The target is a bacterial 3D domain-containing protein.

Target sequence: MSVVTVTAYHPGVDGGHHLKGVTASGKKVKEGIVAVSRDVERNLNLDFGERVLLHGLGVFEFQDRMNARCHRKVDIFMKCKQKARRFGVKRHVVLVKLV

Starting antibody Fv, with heavy chain (HC) and light chain (LC) each numbered sequentially: VH: EVQLQQPGPVLVKPGPSVKISCKASGFTFTKKSIHWVKQSHGKSLEWIGLVDPLVSSAYYNQQFKGKATLTVDTSSSTAYMDLNSLTSEDSAVYYCTRYEIENNYFDVWGTGTTVTVSS VL: QIVLTQSPALMAASPGEKVTITCSVSSSISSNDLHWYQQKSETSPKPWIYGTSNLASGVPVRFSGSGSGTSYSLTISSMEAEDAATYYCQQAYDEPLTFGGGTKLEIK

Predicted structure:
């Protein structure tokens, strides 16, 4: 498991880690996708397309990577810009890989 | 009513271990992480770590690695903290507490367990 | 590790007095991650103010919180006898989670 900080992003003007709406896996962003920092990707041995549980928040699909300077972070894609802004920052969230 | 029930005061000898329970009621135990906090006499509160009841895994403050072991029993909705190699420095009140994820604070506190390590 | 320094450590206030308790943080944090707890003698801490300025359930409106960055405060607009307690600030911005040393507030 990893303990992570969770944020939400909406691609485009909000300046998330993908301005063009395409993930690091080469897929279009959609609801249910998360970006993960590289240290967490390594710690959990995640491959693109694998599912993760963010305890208290739900199940998501790993399809994207965060900036290399991010540590212990997860960014949830949200289709609604306003919902992404209202999400805030969730800290000390437990993250596990689902197999 | 949401509650975290802990045992009353415990008197123990230096050297062995003690295991403190934290019985949860009034909420779905597997949906919230349980944290543990030490309050030394006349001193501030110190965060020990957390345990996730869903996956039965713990994450520790580095200061408490090797001292504390955090576990859960989901069938009884109970979190446990085991303190090993007891010394007088372990004499304190220990709280379990529930983490509120939307606002990142401790919204429910256990009743507290006073541990006294006799010298 | 983020250090929280509370001031004063001990104070007394008469009924009706305005009380201000401060919490200094060793590095800048989000105001959403600065919290206050009230603890009375022989009892568990209670959530009191979360995210700097939001009152927990049941907290009287005479309590307020403010601050940003490295400087935060809890204010009681008019001291009452039931407000005598120890108040702790706490940060959840970074790990380990840390608490201030407490401010013991007595009624005079």
């Amino acid at each position: 498991m990893s303990v992570v900080t969770v944020t939400a992003y909406h691609p485009g003007v909000d300046g998330g880690h993908h301005l063009k709406g395409v993930t690091a896996s080469g897929k279009k962003v959609k609801e249910g996708i998360v970006a993960v920092s590289r240290d967490v990707e390594r710690n959990l041995n995640l491959d693109f397309g694998e599912r993760v549980l963010l305890h208290g928040l739900g199940v998501f699909e790993f399809q994207d990577r965060m900036n290399a300077r991010c540590h212990r972070k997860v960014d949830i894609f949200m289709k609604c810009k306003q919902k992404a802004r209202r999400f805030g920052v969730k800290r000390h969230v437990v993250l596990v890989k689902l197999v | 009513e949401v509650q975290l029930q802990q045992p009353g005061p415990v008197l123990v000898k230096p050297g062995p271990s003690v295991k403190i329970s934290c019985k949860a009621s009034g909420f779905t135990f597997t949906k919230k992480s349980i944290h543990w906090v030490k309050q030394s006499h006349g001193k501030s509160l110190e965060w020990i770590g957390l345990v996730d009841p869903l996956v039965s895994s713990a994450y520790y403050n580095q200061q408490f690695k090797g001292k504390a072991t955090l576990t859960v029993d989901t069938s009884s909705s109970t979190a446990y903290m085991d303190l090993n190699s007891l010394t007088s420095e372990d004499s304190a009140v220990y709280y379990c507490t529930r983490y509120e994820i939307e606002n990142n604070y401790f919204d429910v506190w256990g009743t507290g367990t006073t541990v006294t390590v006799s010298s | 590790q983020i250090v929280l320094t509370q001031s004063p450590a001990l104070m007394a206030a008469s009924p009706g007095e305005k009380v201000t308790i401060t919490c200094s943080v060793s590095s800048s944090i989000s105001s959403n991650d600065l919290h206050w707890y009230q603890q009375k003698s022989e009892t568990s801490p209670k959530p009191w103010i979360y995210g700097t300025s939001n009152l927990a359930s049941g907290v009287p409106v005479r309590f307020s919180g403010s601050g940003s960055g490295t400087s935060y405060s809890l204010t009681i607009s008019s001291m009452e006898a039931e407000d005598a307690a120890t108040y702790y600030c706490q940060q959840a911005y970074d790990e380990p989670l840390t608490f201030g040393g407490g401010t013991k507030l007595e009624i005079k």

All structures and binding effects described here are computed predictions rather than measurements.

Trial 1 is HC Y99V, which on a quick pass seems to hurt predicted binding badly. In the starting design, this CDR-H3 tyrosine hydrogen bonds to the backbone of target R91 and packs against R91 and H92. With valine, the model cannot place the antibody reliably, probably because a short aliphatic side chain supplies neither the reach nor the hydrogen bond. The starting design remains the template, the best design so far.

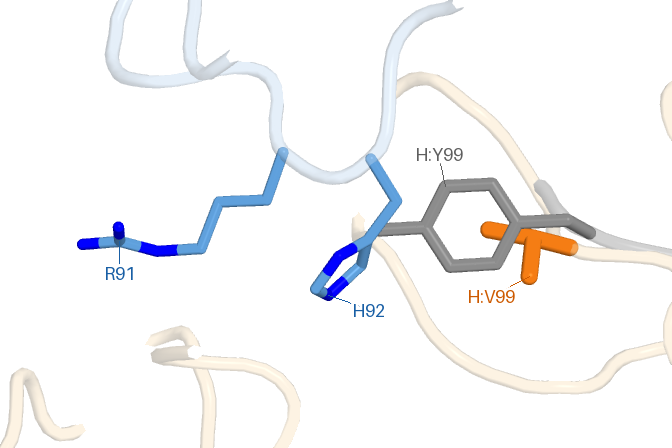
HC Y99V beside target R91 and H92, with the old side chain gray, the new one orange and target residues blue. In every panel, a dashed line is a polar contact in that particular model; the description keeps to bonds found in a majority of the models.

In trial 2, modeling suggests that with HC K32Y+I101L the binder gains affinity. HC position 32, in CDR-H1, only grazes target H55 before and after. In CDR-H3, leucine keeps the isoleucine's packing on target L57 and V93 and adds G56 and K90. Branching farther from the backbone may suit this largely nonpolar patch, though neither edit is tested alone. Both enter the template.

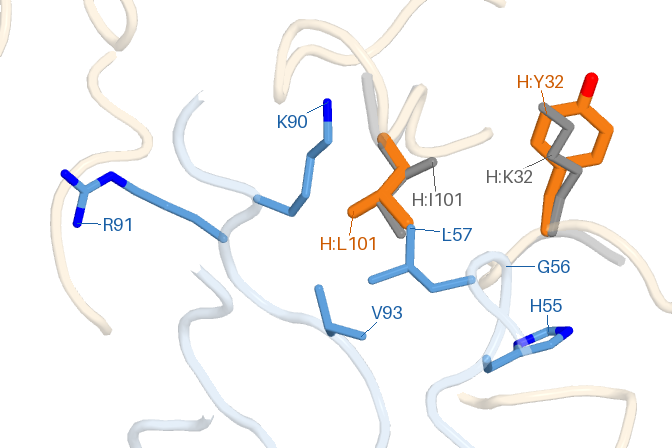
HC K32Y+I101L with target H55, G56, L57, K90, R91 and V93.

Trial 3, HC Y59W+Y99V with LC L97V, makes predicted binding much weaker. In the template, HC Y59 rests on target V3 and LC L97 on target H92, but the variant has no dependable bound structure. HC Y99V is this damaging alone, so little can be learned about the other two edits. None is kept.

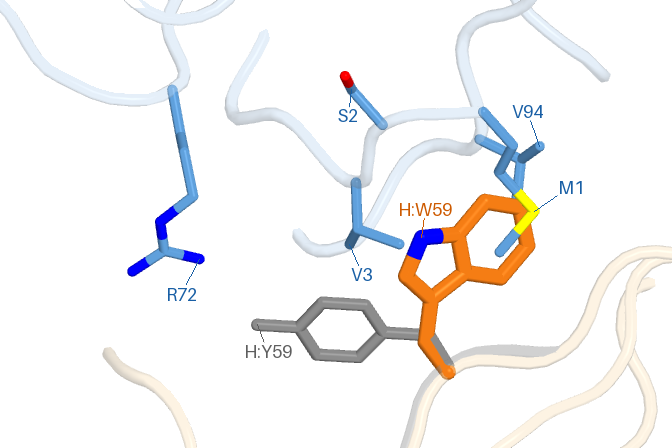
HC Y59W, laid onto the earlier design's pose, near target M1, V3, R72 and V94.

A quick pass on trial 4, HC S33T, points to better predicted binding. The CDR-H1 serine brushes target H55, while threonine lightly touches both H55 and V94. Its extra methyl group may fill a small gap without giving up the hydroxyl. The edit joins the template.

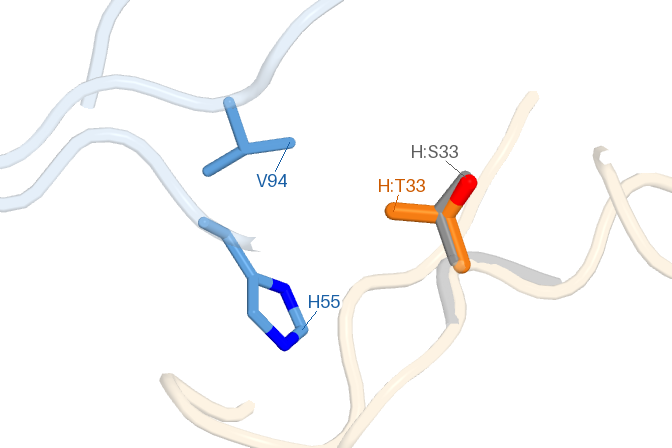
HC S33T next to target H55 and V94.

For trial 5, modeling suggests that the binder retains about the same affinity with LC Y93D. This CDR-L3 position keeps its backbone hydrogen bond to target R91 and trades aromatic packing on that arginine for a salt bridge. LC E95 also loses a hydrogen bond to target H92. The gains and losses may roughly cancel, and the template keeps its tyrosine.

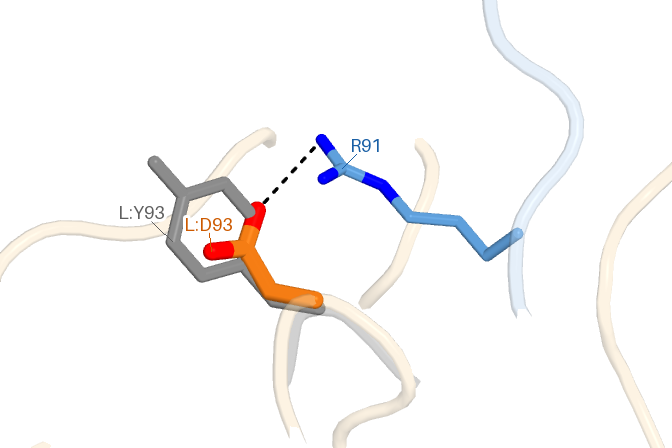
LC Y93D beside target R91.

In trial 6, HC L54S makes computed binding far weaker. The CDR-H2 leucine packs on target L53 and H55. Serine instead hydrogen bonds to H55, as do the backbones of HC K31 and Y32. These new polar contacts apparently cannot replace the nonpolar cover of a leucine, so the edit is dropped.

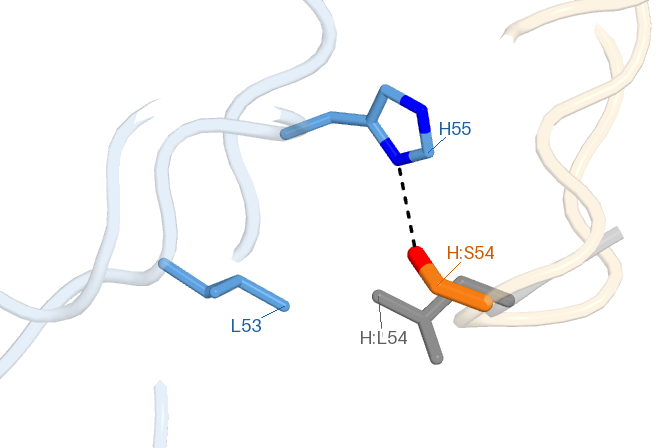
HC L54S with target L53 and H55.

Trial 7 pairs HC T33L with LC D33W, and at a quick pass predicted binding suffers severely. No convincing complex emerges. Leucine may crowd the space by target H55 and V94, while tryptophan removes the CDR-L1 aspartate's salt bridge to target R91 and adds considerable bulk. Either could be responsible, and neither is carried forward.

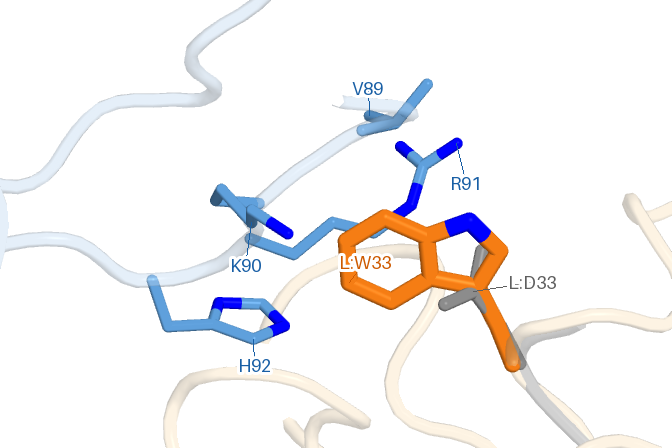
LC D33W, laid onto the earlier design's pose, near target V89, K90, R91 and H92.

Modeling of trial 8 suggests that with HC L101Y the binder loses much of its affinity. Leucine contacts target G56, L57, K90 and V93, whereas tyrosine packs only on G56. The patch accommodates isoleucine and leucine, but a long, flat ring seems unable to settle into it. Leucine stays.

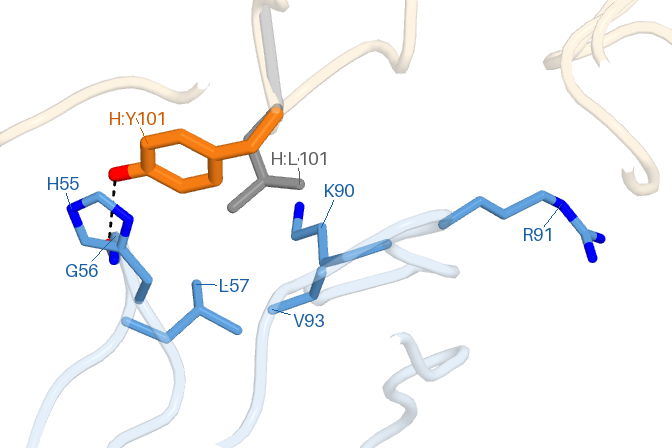
HC L101Y with target G56, L57, K90 and V93.

Trial 9, HC L54D+Y99D, makes predicted binding far weaker and leaves the binding mode unresolved. Short, charged side chains replace both the leucine on target L53 and H55 and the tyrosine on target R91 and H92. An aspartate might look attractive near an arginine, but both positions appear to depend on packing that it cannot provide. The two effects cannot be separated, and the template is unchanged.

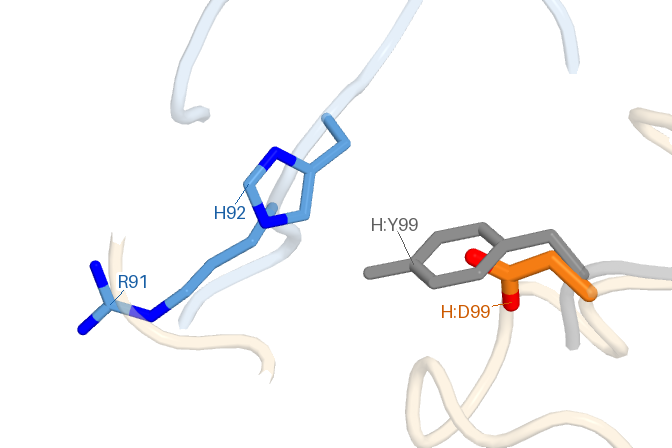
HC Y99D, laid onto the earlier design's pose, beside target R91 and H92.

On a quick pass, trial 10, HC N104S, seems neutral for predicted binding. The CDR-H3 asparagine hydrogen bonds to the backbones of target V89 and R91. Serine loses those bonds but still packs on R91, and HC L101 loses its contact with target K90. The contacts do not explain why this costs so little. The template retains asparagine.

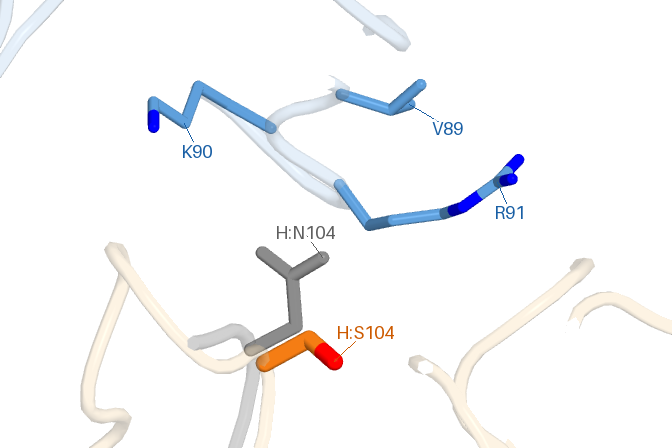
HC N104S beside target V89, K90 and R91.

In trial 11, modeling suggests that HC N104I costs the binder a great deal of affinity, and it finds no reliable placement on the target. Since serine is tolerated without the asparagine's hydrogen bonds, their loss is an unlikely explanation by itself. More plausibly, a bulky, branched, nonpolar side chain fits poorly against the polar backbone of target V89 and R91. The edit is discarded.

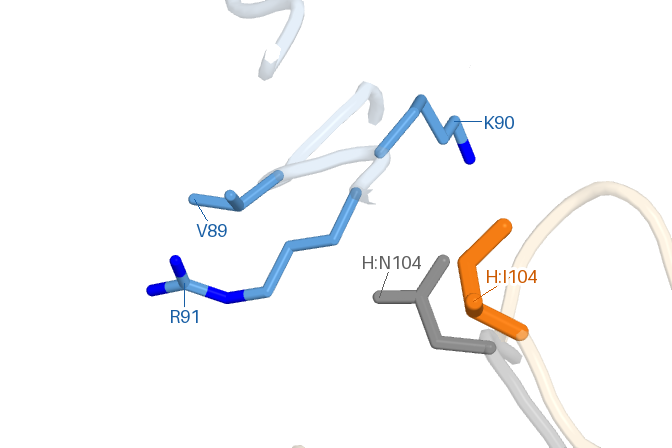
HC N104I with target V89, K90 and R91.

Trial 12, HC D52S+E100N with LC A56V, makes predicted binding stronger. At HC position 52, in CDR-H2, serine keeps the aspartate's hydrogen bond to target H55 and its packing on V94, though it no longer packs on H55. The other two positions have no consistent target contact before or after. HC Y59 gains packing on target M1, and LC E95 loses its contacts with target H92. A neutral hydroxyl may be easier to bury beside a valine than a carboxylate is, but no edit can be credited individually. All three enter the template.

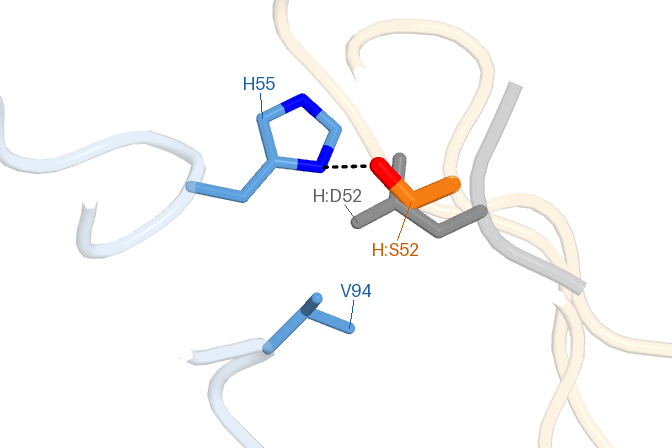
HC D52S next to target H55 and V94.

A quick pass on trial 13, HC K31D+A58T+E102F, indicates poorer predicted binding. Before and after, HC position 31 only skims target H55 and G56, and HC position 58 only skims M1. In CDR-H3, phenylalanine replaces the glutamate's salt bridge to target K90 with packing. LC E95 regains its contacts with target H92, while HC Y59 loses M1. The missing charge pair is a plausible cause, though it is not isolated. None of the edits is kept.

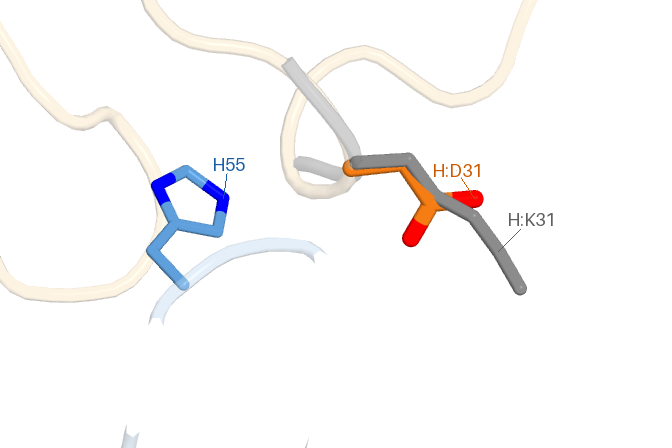
HC K31D beside target H55.

For trial 14, modeling suggests that the binder loses substantial affinity with HC Y99R. Arginine preserves the hydrogen bond to the target R91 backbone but not the packing on R91 and H92. HC L101 also loses target G56 and L57, and HC Y59 loses M1, although LC E95 picks up packing on H92. The hydrogen bond alone appears insufficient without the ring, and a positive charge may be unwelcome beside target K90 and R91. Tyrosine stays.

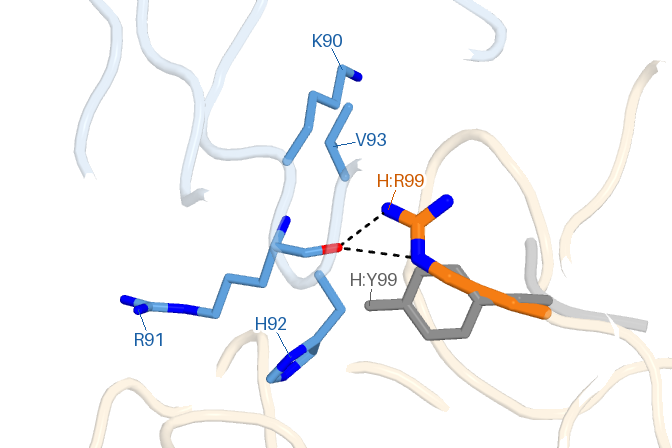
HC Y99R with target K90, R91, H92 and V93.

Trial 15, HC P53L with LC D33G+Y93F, makes computed binding much weaker. HC position 53 stays in glancing contact with target H55, and LC F93 reproduces the tyrosine's packing and backbone hydrogen bond with target R91. LC G33, however, loses both the salt bridge and the packing on R91, while LC E95 regains target H92. The lost aspartate is the most visible suspect, but removing the proline could also alter CDR-H2. The template stands.

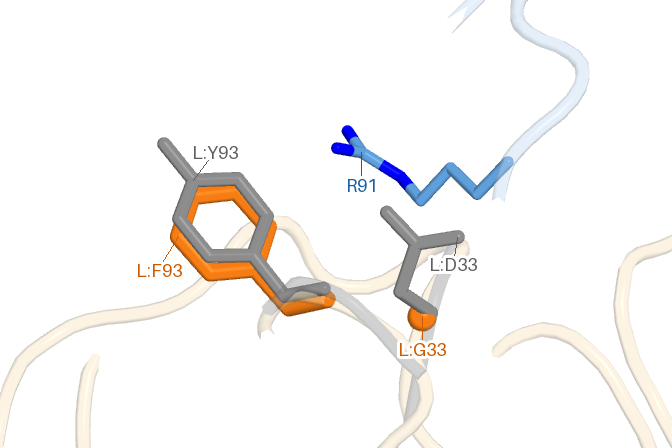
LC D33G+Y93F beside target R91.

At a quick pass, trial 16, HC V55F+Y99A with LC Y93D, seems to damage predicted binding heavily, with no trustworthy complex to inspect. HC V55 packs on target V96 in the template, and phenylalanine may be too large there. Yet alanine also strips the ring and hydroxyl from HC position 99, which could suffice, while LC Y93D is neutral alone in an earlier template. The edits are not adopted.

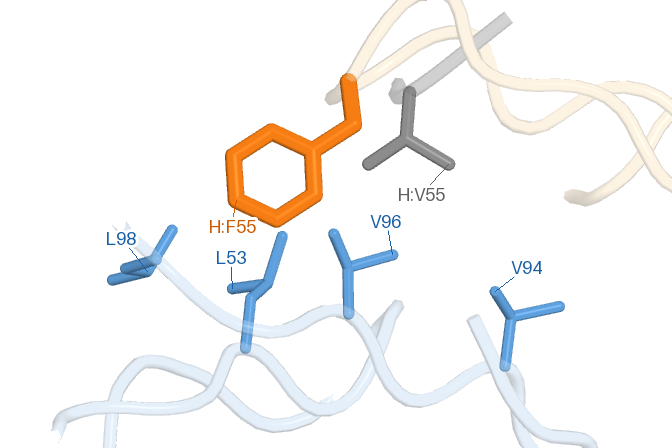
HC V55F, laid onto the earlier design's pose, near target L53, V94, V96 and L98.

The best design overall comes from trial 12 and carries HC K32Y+S33T+D52S+E100N+I101L with LC A56V. Its interface is modeled with confidence, and it is predicted to bind far better than the starting design.

Final sequence: VH: EVQLQQPGPVLVKPGPSVKISCKASGFTFTKYTIHWVKQSHGKSLEWIGLVSPLVSSAYYNQQFKGKATLTVDTSSSTAYMDLNSLTSEDSAVYYCTRYNLENNYFDVWGTGTTVTVSS VL: QIVLTQSPALMAASPGEKVTITCSVSSSISSNDLHWYQQKSETSPKPWIYGTSNLVSGVPVRFSGSGSGTSYSLTISSMEAEDAATYYCQQAYDEPLTFGGGTKLEIK

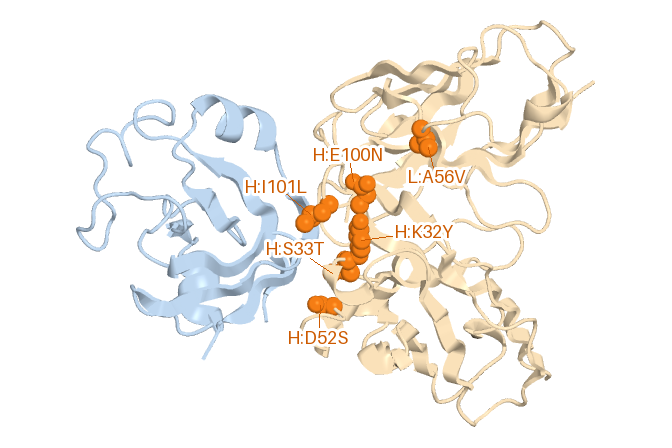
The whole final complex, with the target pale blue, the binder pale orange and side chains that differ from the start as orange spheres.

Against this target, the predictions favor a binder that grips both the K90 to H92 stretch and the largely nonpolar surface around H55. HC position 99 wants tyrosine, which combines ring packing with a hydrogen bond to the target backbone. Leucine suits HC position 54, against target L53 and H55, and HC position 101, against target L57 and V93. Small hydroxyl side chains fit beside target H55 and V94, with the evidence clearer for HC T33 than for HC S52. HC position 104 favors a small polar residue, and LC position 93 accepts tyrosine or aspartate.

The predictions also favor keeping the acidic partners of the target's basic residues, LC D33 for R91 and HC E102 for K90, although both are changed only alongside other edits. LC D94 and E95 pair with target R72 in the final model but go untested. The changes to avoid are replacing HC Y99, putting a short polar residue at HC position 54, tyrosine at HC position 101 or a bulky nonpolar residue at HC position 104, and giving up well-fitted packing for extra hydrogen bonds.